# Mutational analysis of a nanobody against a NUDIX domain-containing protein

The nanobody covers a surface of loops and strands, with a small helical contribution, on a NUDIX domain-containing protein from the Terrabacteria group. Aromatic and charged side chains lie side by side across this site. All structures and binding outcomes described here are computed rather than measured.

Target sequence: MDVTYSTSEGRFNYRVGAVAVDEGQLLVMRDWHCPYLYLPGGKVELHETAEDAVLRELREEMRAEARIVRPLWLSQAFFTEDASGERFHELCLYFLVSLPDSLSASHGETFSCEESGRRNAFFWLPFEQLEREYLYPSFIKSAIFDLPEHLELVSEVE

Starting nanobody: QVKLQQSGGGLVQPGGSLRLSCAASESIADINLVGWYRQAPGNQRELVATINRDGGTDYADSVKGRFTISRDNAKNTVYLQMNNLEPGDTAVYYCNLLMARGVRSYLSYWGQGTQVTVSS

Computed backbone of the complex, before any changes:
């Protein structure tokens, strides 16, 4: 059961995100319905550690057995979703991870196609290209050049 | 507010071609994603082609190799070139423009729809 709840005042989410780097490139994903790129990740489940959640999400989305290197950021984000008008209060823990060599930057896109024509693609994006992309979380565009050694708090207020 | 005016549809015989146009009231240079959707009677609206800001394209398997999406930022217009049309391509076609607004929010603009009919 996902750690999420809805009230008359908005929605709370607890999420994790994975930062994977290889040869000066960042692993990102795109759903072809969405105008933005984002990091692999998902919601934390009840009674699940954030570390286990990020590893589980990578297994589910990419069939990847990753390893945690270290935590990077705790992000608190406050935004409104246009489609629903719902106000979000979101916590997201980001982890630096290492991927198996079989998923190195030289590999092509991975996608899945479900009913209704939804497509997800994973690909490696060079650091020098991040600034021109619509990428969530946006702070990664600068932070990727100096990843913290200890967990840092980030606030994203819309 | 971006307004979209579609044109270029109509009736065509199998194997024929049509080019759909979608003209925007404002600059489209900053539009993050352009999509063309179609909806046949009794079906859900389906995405058939996309082009992102950097010119990258993607297509539904059912139209790949026959349809080409493009954008002309100077004319604030997006196009769908449809070749080798089949009766199964009969639908109302909609253009869709998505523009970033915030962290994970975007504005969505829709054209009015253009009927394409492929006679048998």

Numbering is sequential along each chain. Each step mutates the working design, the best nanobody so far.

## Step 1: G102N

Predicted binding is weaker with G102N in the CDR3 loop. The glycine backbone hydrogen-bonds to target Tyr134, whereas the variant cannot be placed reliably. The loop may need glycine's flexibility. The starting design is retained.

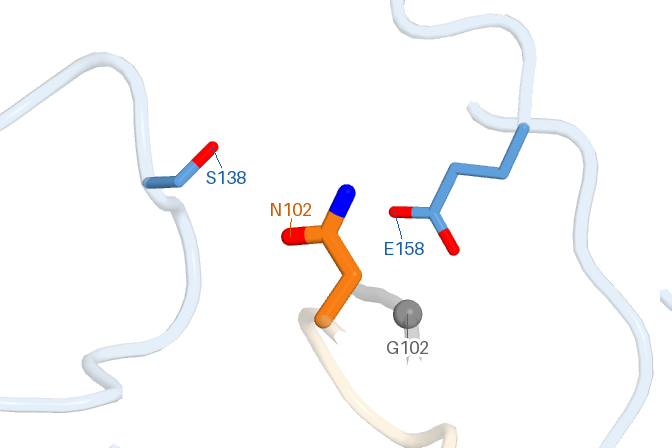
G102N near target Ser138 and Glu158, with the old residue gray, the new one orange and target residues blue. The close-ups each come from a single predicted structure, whose polar contacts are dashed; the discussion ignores those that don't recur across predictions.

## Step 2: V103F

Predicted affinity rises with V103F in CDR3. Valine rests against target Tyr136 and Glu158, with a backbone hydrogen bond to the latter. Phenylalanine preserves these contacts and also reaches target Ala77, Glu156 and Val157, while binder Arg104 gains a hydrogen bond to target Tyr136. The ring probably covers surface that valine leaves exposed. V103F enters the working design.

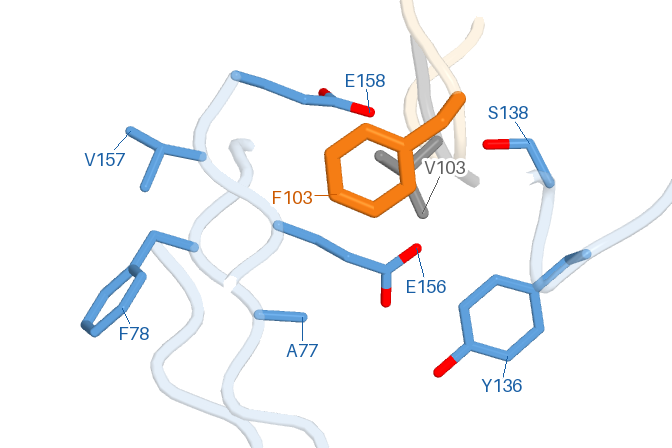
V103F among target Ala77, Tyr136, Glu156, Val157 and Glu158.

## Step 3: F103P

F103P is predicted to weaken binding greatly. No dependable bound arrangement emerges. Proline removes the aromatic ring, restricts the backbone and lacks an amide hydrogen, any of which could disrupt the fit around target Tyr136 and Glu158. Phenylalanine stays.

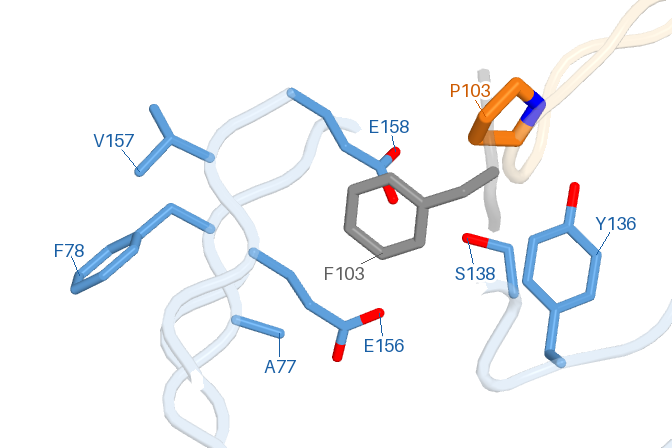
F103P among target Ala77, Tyr136, Glu156, Val157 and Glu158.

## Step 4: L33F

Computed binding goes down sharply with L33F in CDR1. Leucine lies against target His33, Cys34 and Pro35, but the variant's placement is uncertain. A rigid, bulkier ring may fit this loop poorly, and the mutation is discarded.

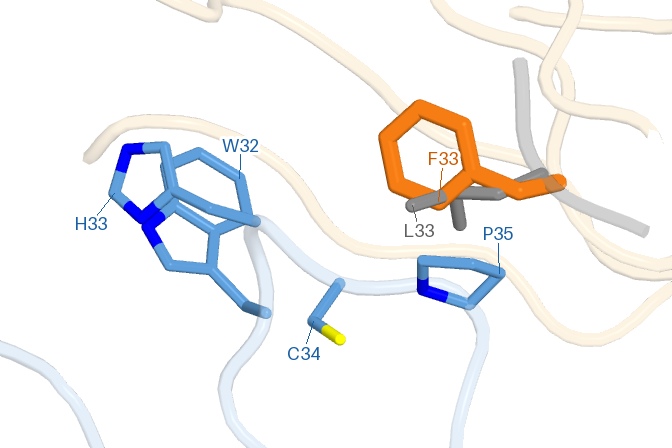
L33F beside target Trp32, His33, Cys34 and Pro35.

## Step 5: Y59F

Y59F in CDR2 leaves predicted affinity about the same. Both residues hydrogen-bond to target Arg119 through the backbone, which probably explains why the hydroxyl is dispensable. The working design keeps tyrosine.

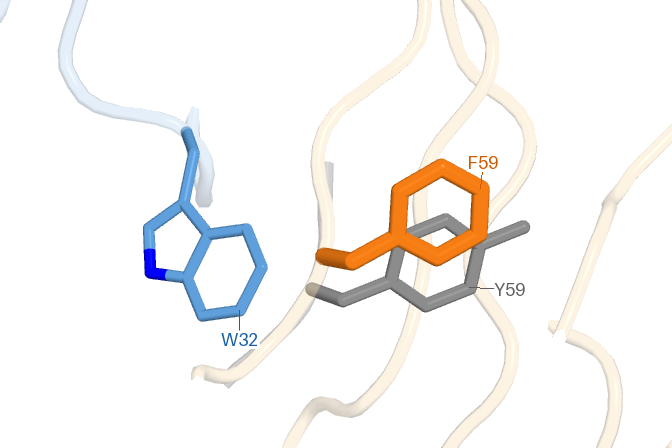
Y59F with target Trp32.

## Step 6: R101K

R101K in CDR3 is predicted to strengthen binding. Arginine hydrogen-bonds to the backbone of target Thr80, whereas lysine has no persistent partner. Binder Ser105 also loses its bond to that backbone, and binder Arg104 loses both its hydrogen bond to target Tyr136 and its proximity to target Arg15. Reduced repulsion between these arginines may help, but the contacts do not clearly explain the gain. R101K is carried forward.

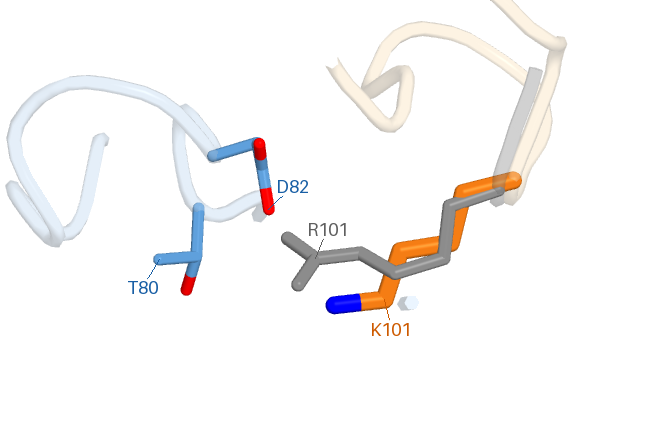
R101K near target Thr80 and Asp82.

## Step 7: R104W

Predicted affinity falls steeply with R104W in CDR3. Arginine lies against target Tyr36, Phe79 and Tyr136, hydrogen-bonds to Tyr36, and makes backbone bonds to target Tyr134 and Glu158. Tryptophan contacts target Tyr38, Phe79 and Tyr136 without those bonds, and binder Ser105 loses its bonds to Glu158. This aromatic site seems to prefer a flexible side chain with a charged, hydrogen-bonding tip. Arginine is retained.

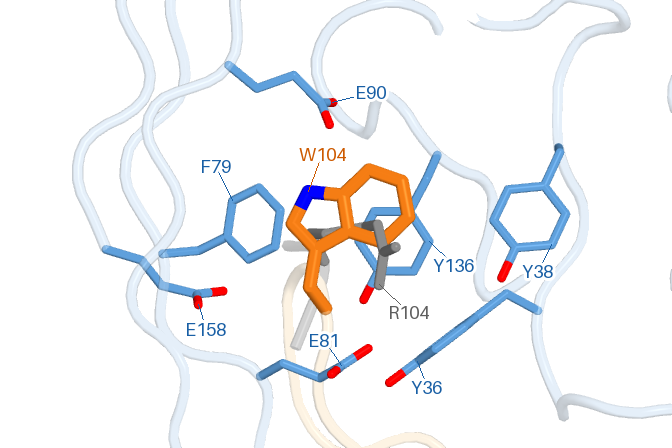
R104W among target Tyr36, Tyr38, Phe79, Tyr136 and Glu158.

## Step 8: D58P

With D58P in CDR2, predicted binding is much weaker. Aspartate contacts target Trp32 and forms a salt bridge with target Arg119; proline keeps only Trp32. Despite new contacts elsewhere, binder Arg104 loses hydrogen bonds to target Tyr36 and Tyr134. Both the missing charge and the constrained backbone may contribute. The mutation is dropped.

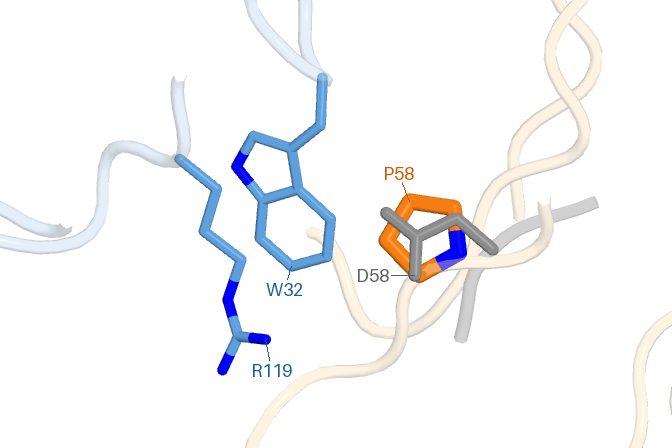
D58P beside target Trp32 and Arg119.

## Step 9: L107G

Predicted affinity decreases with L107G in CDR3. Either residue only grazes target Asp82, so the effect is probably indirect. Binder Phe103 loses contact with target Val157, and binder Arg104 again approaches target Arg15, suggesting that glycine lets the loop shift. Leucine stays.

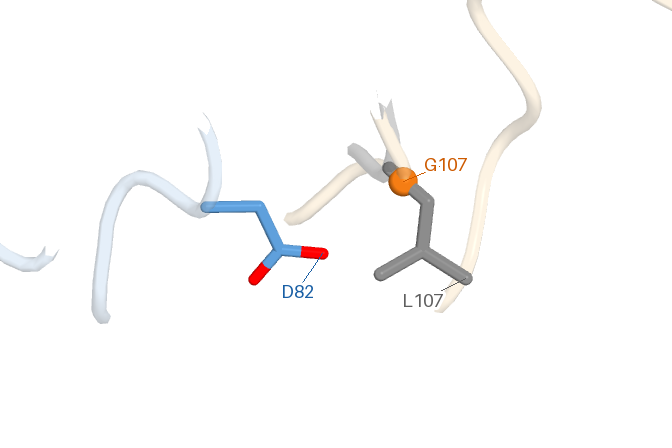
L107G near target Asp82.

## Step 10: D58K

D58K is predicted to weaken binding severely. The variant has no reliable placement, but lysine would put a positive charge where aspartate pairs with target Arg119. Together with D58P, this suggests a preference for an acidic residue, and aspartate remains.

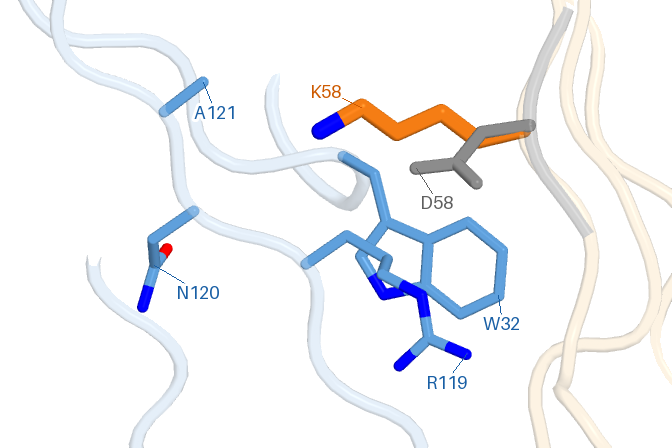
D58K overlaid on the earlier design's pose, with target Trp32, Arg119, Asn120 and Ala121.

## Step 11: L33F

L33F, now tested with R101K present, again makes predicted binding much weaker. Leucine contacts target Cys34 and Pro35, phenylalanine only Pro35. Binder Arg104 also loses its contacts with target Tyr36 and its backbone bond to target Tyr134, so the ring may displace CDR3. Leucine is kept.

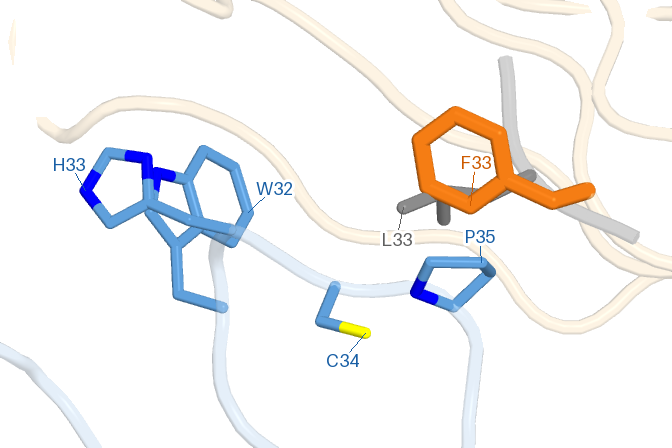
L33F with target Trp32, His33, Cys34 and Pro35.

## Step 12: L107F

Computed binding is essentially unchanged by L107F, which is not adopted. Phenylalanine, like leucine, makes only marginal contact with target Asp82. Set beside L107G, this suggests that either bulky residue supports the loop better than glycine.

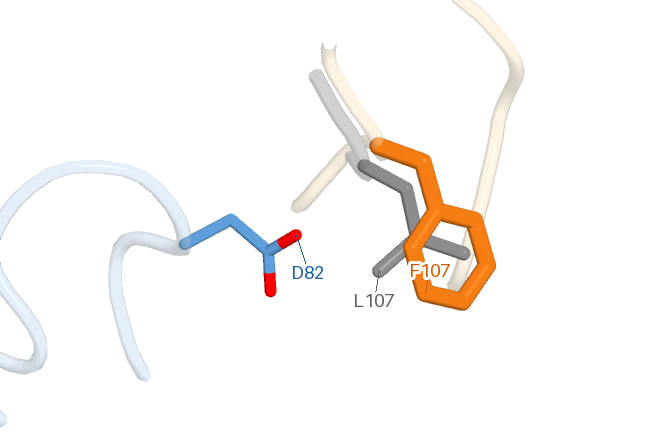
L107F near target Asp82.

## Step 13: R53N

Predicted affinity holds roughly steady with R53N in CDR2. Arginine hydrogen-bonds to the backbone of target Arg132, while asparagine makes no lasting contact, and binder Phe103 loses contact with target Phe79. These interactions apparently add little. The working design keeps arginine.

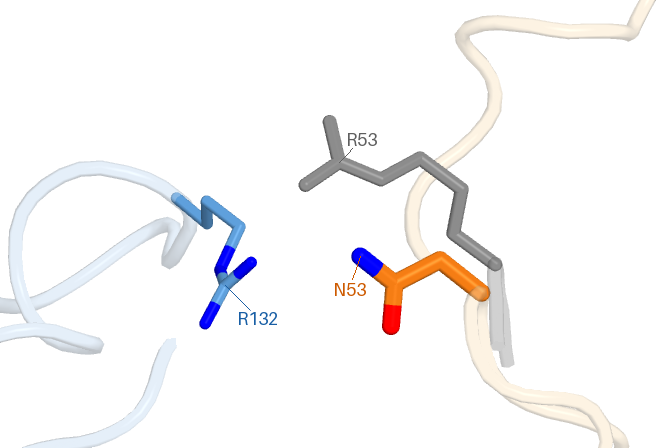
R53N beside target Arg132.

## Step 14: G102S

G102S brings a large fall in predicted affinity and is rejected. Both residues merely brush target Tyr134 and Glu158. However, binder Phe103 loses target Ala77, and binder Arg104 loses hydrogen bonds to target Tyr36 and Tyr134, which new contacts elsewhere apparently cannot offset. As with G102N, adding a side chain may disfavor the backbone shape that positions these neighbors.

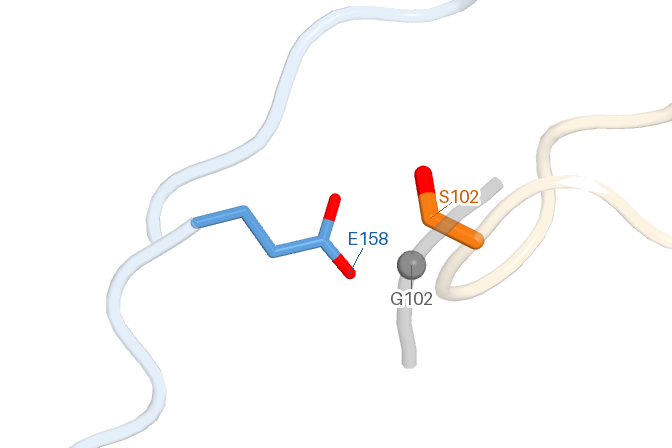
G102S near target Glu158.

## Step 15: L98K

Computed binding goes up with L98K in CDR3. Lysine preserves leucine's contact with target Pro35 and adds a hydrogen bond to the backbone of target His33, while binder Tyr106 gains contact with target Tyr134. Lysine's hydrocarbon stem plausibly substitutes for leucine as its amine reaches a backbone carbonyl. L98K joins the working design.

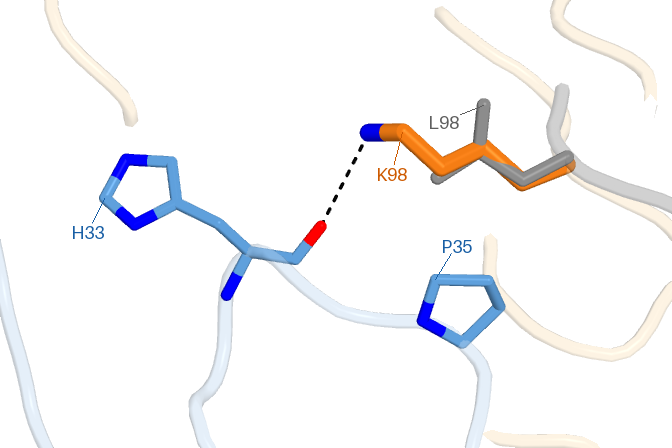
L98K beside target His33 and Pro35.

## Step 16: D54R

D54R in CDR2 makes no appreciable difference to predicted binding. Aspartate sits near the similarly charged target Glu133, whereas arginine forms a salt bridge with it, and binder Ser108 gains a backbone bond to target Asp82. The cost of removing water from the charges may cancel the benefit. Aspartate is retained.

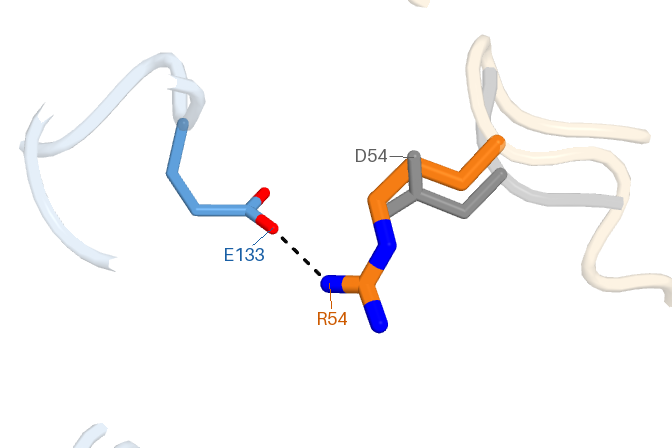
D54R near target Glu133.

## Step 17: F103L

Predicted affinity decreases greatly with F103L. Leucine keeps contact with target Glu156 and Glu158, including the backbone bond, but loses target Ala77, Phe79, Tyr136 and Val157. Neighboring binder residues also lose backbone bonds to target Tyr134 and Glu158. Hydrophobicity alone appears insufficient without the ring's broad face, and phenylalanine stays.

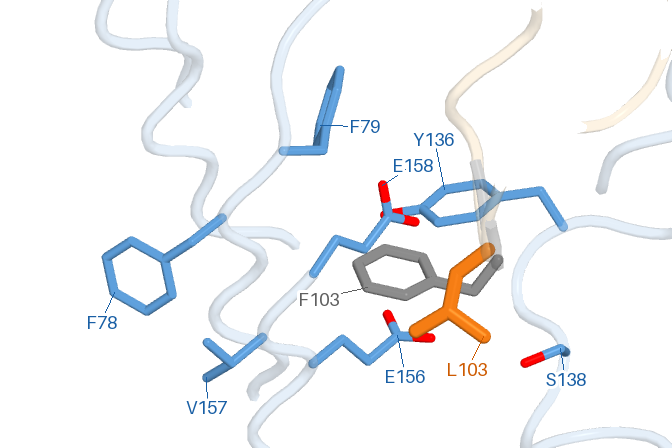
F103L among target Phe79, Tyr136, Glu156, Val157 and Glu158.

## The L98K/R101K/V103F design

The best design overall carries L98K/R101K/V103F. Its predicted binding is much stronger than that of the starting nanobody, and its interface is modelled with confidence.

Final nanobody: QVKLQQSGGGLVQPGGSLRLSCAASESIADINLVGWYRQAPGNQRELVATINRDGGTDYADSVKGRFTISRDNAKNTVYLQMNNLEPGDTAVYYCNLKMAKGFRSYLSYWGQGTQVTVSS

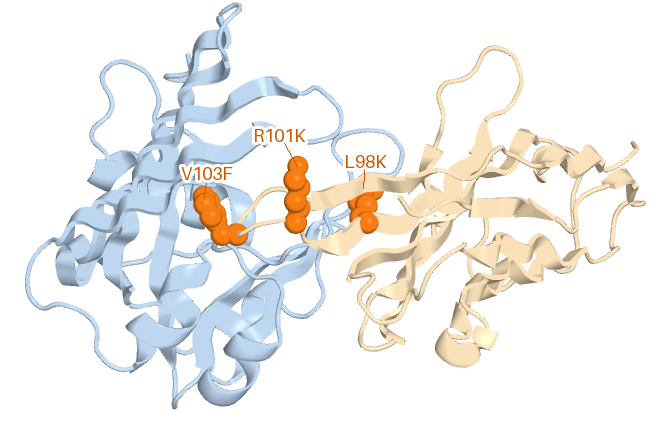
The final complex, with the target pale blue, the binder pale orange and side chains that differ from the start as orange spheres.

## What the target wants from a binder

The predictions favor an interface centered on CDR3. Binder position 103 does best with an aromatic ring spanning target Ala77, Tyr136 and the C-terminal residues. Position 104 favors arginine over tryptophan among target Tyr36, Phe79 and Tyr136. Glycine at binder position 102 and a bulky residue at 107 appear to support this arrangement, and lysine is preferred to arginine at 101.

Against the target loop from His33 to Pro35, the predictions favor binder Leu33 and Lys98, the latter combining nonpolar contact with a hydrogen bond. Near target Trp32 and Arg119 they favor binder Asp58, although its salt bridge is absent from the final model.

Binder positions 53, 54 and 59 tolerate the mutations tried, without predicted gain. The computed outcomes argue against proline at 58 or 103, lysine at 58, phenylalanine at 33, tryptophan at 104, a smaller aliphatic residue at 103, a side chain at 102 and glycine at 107.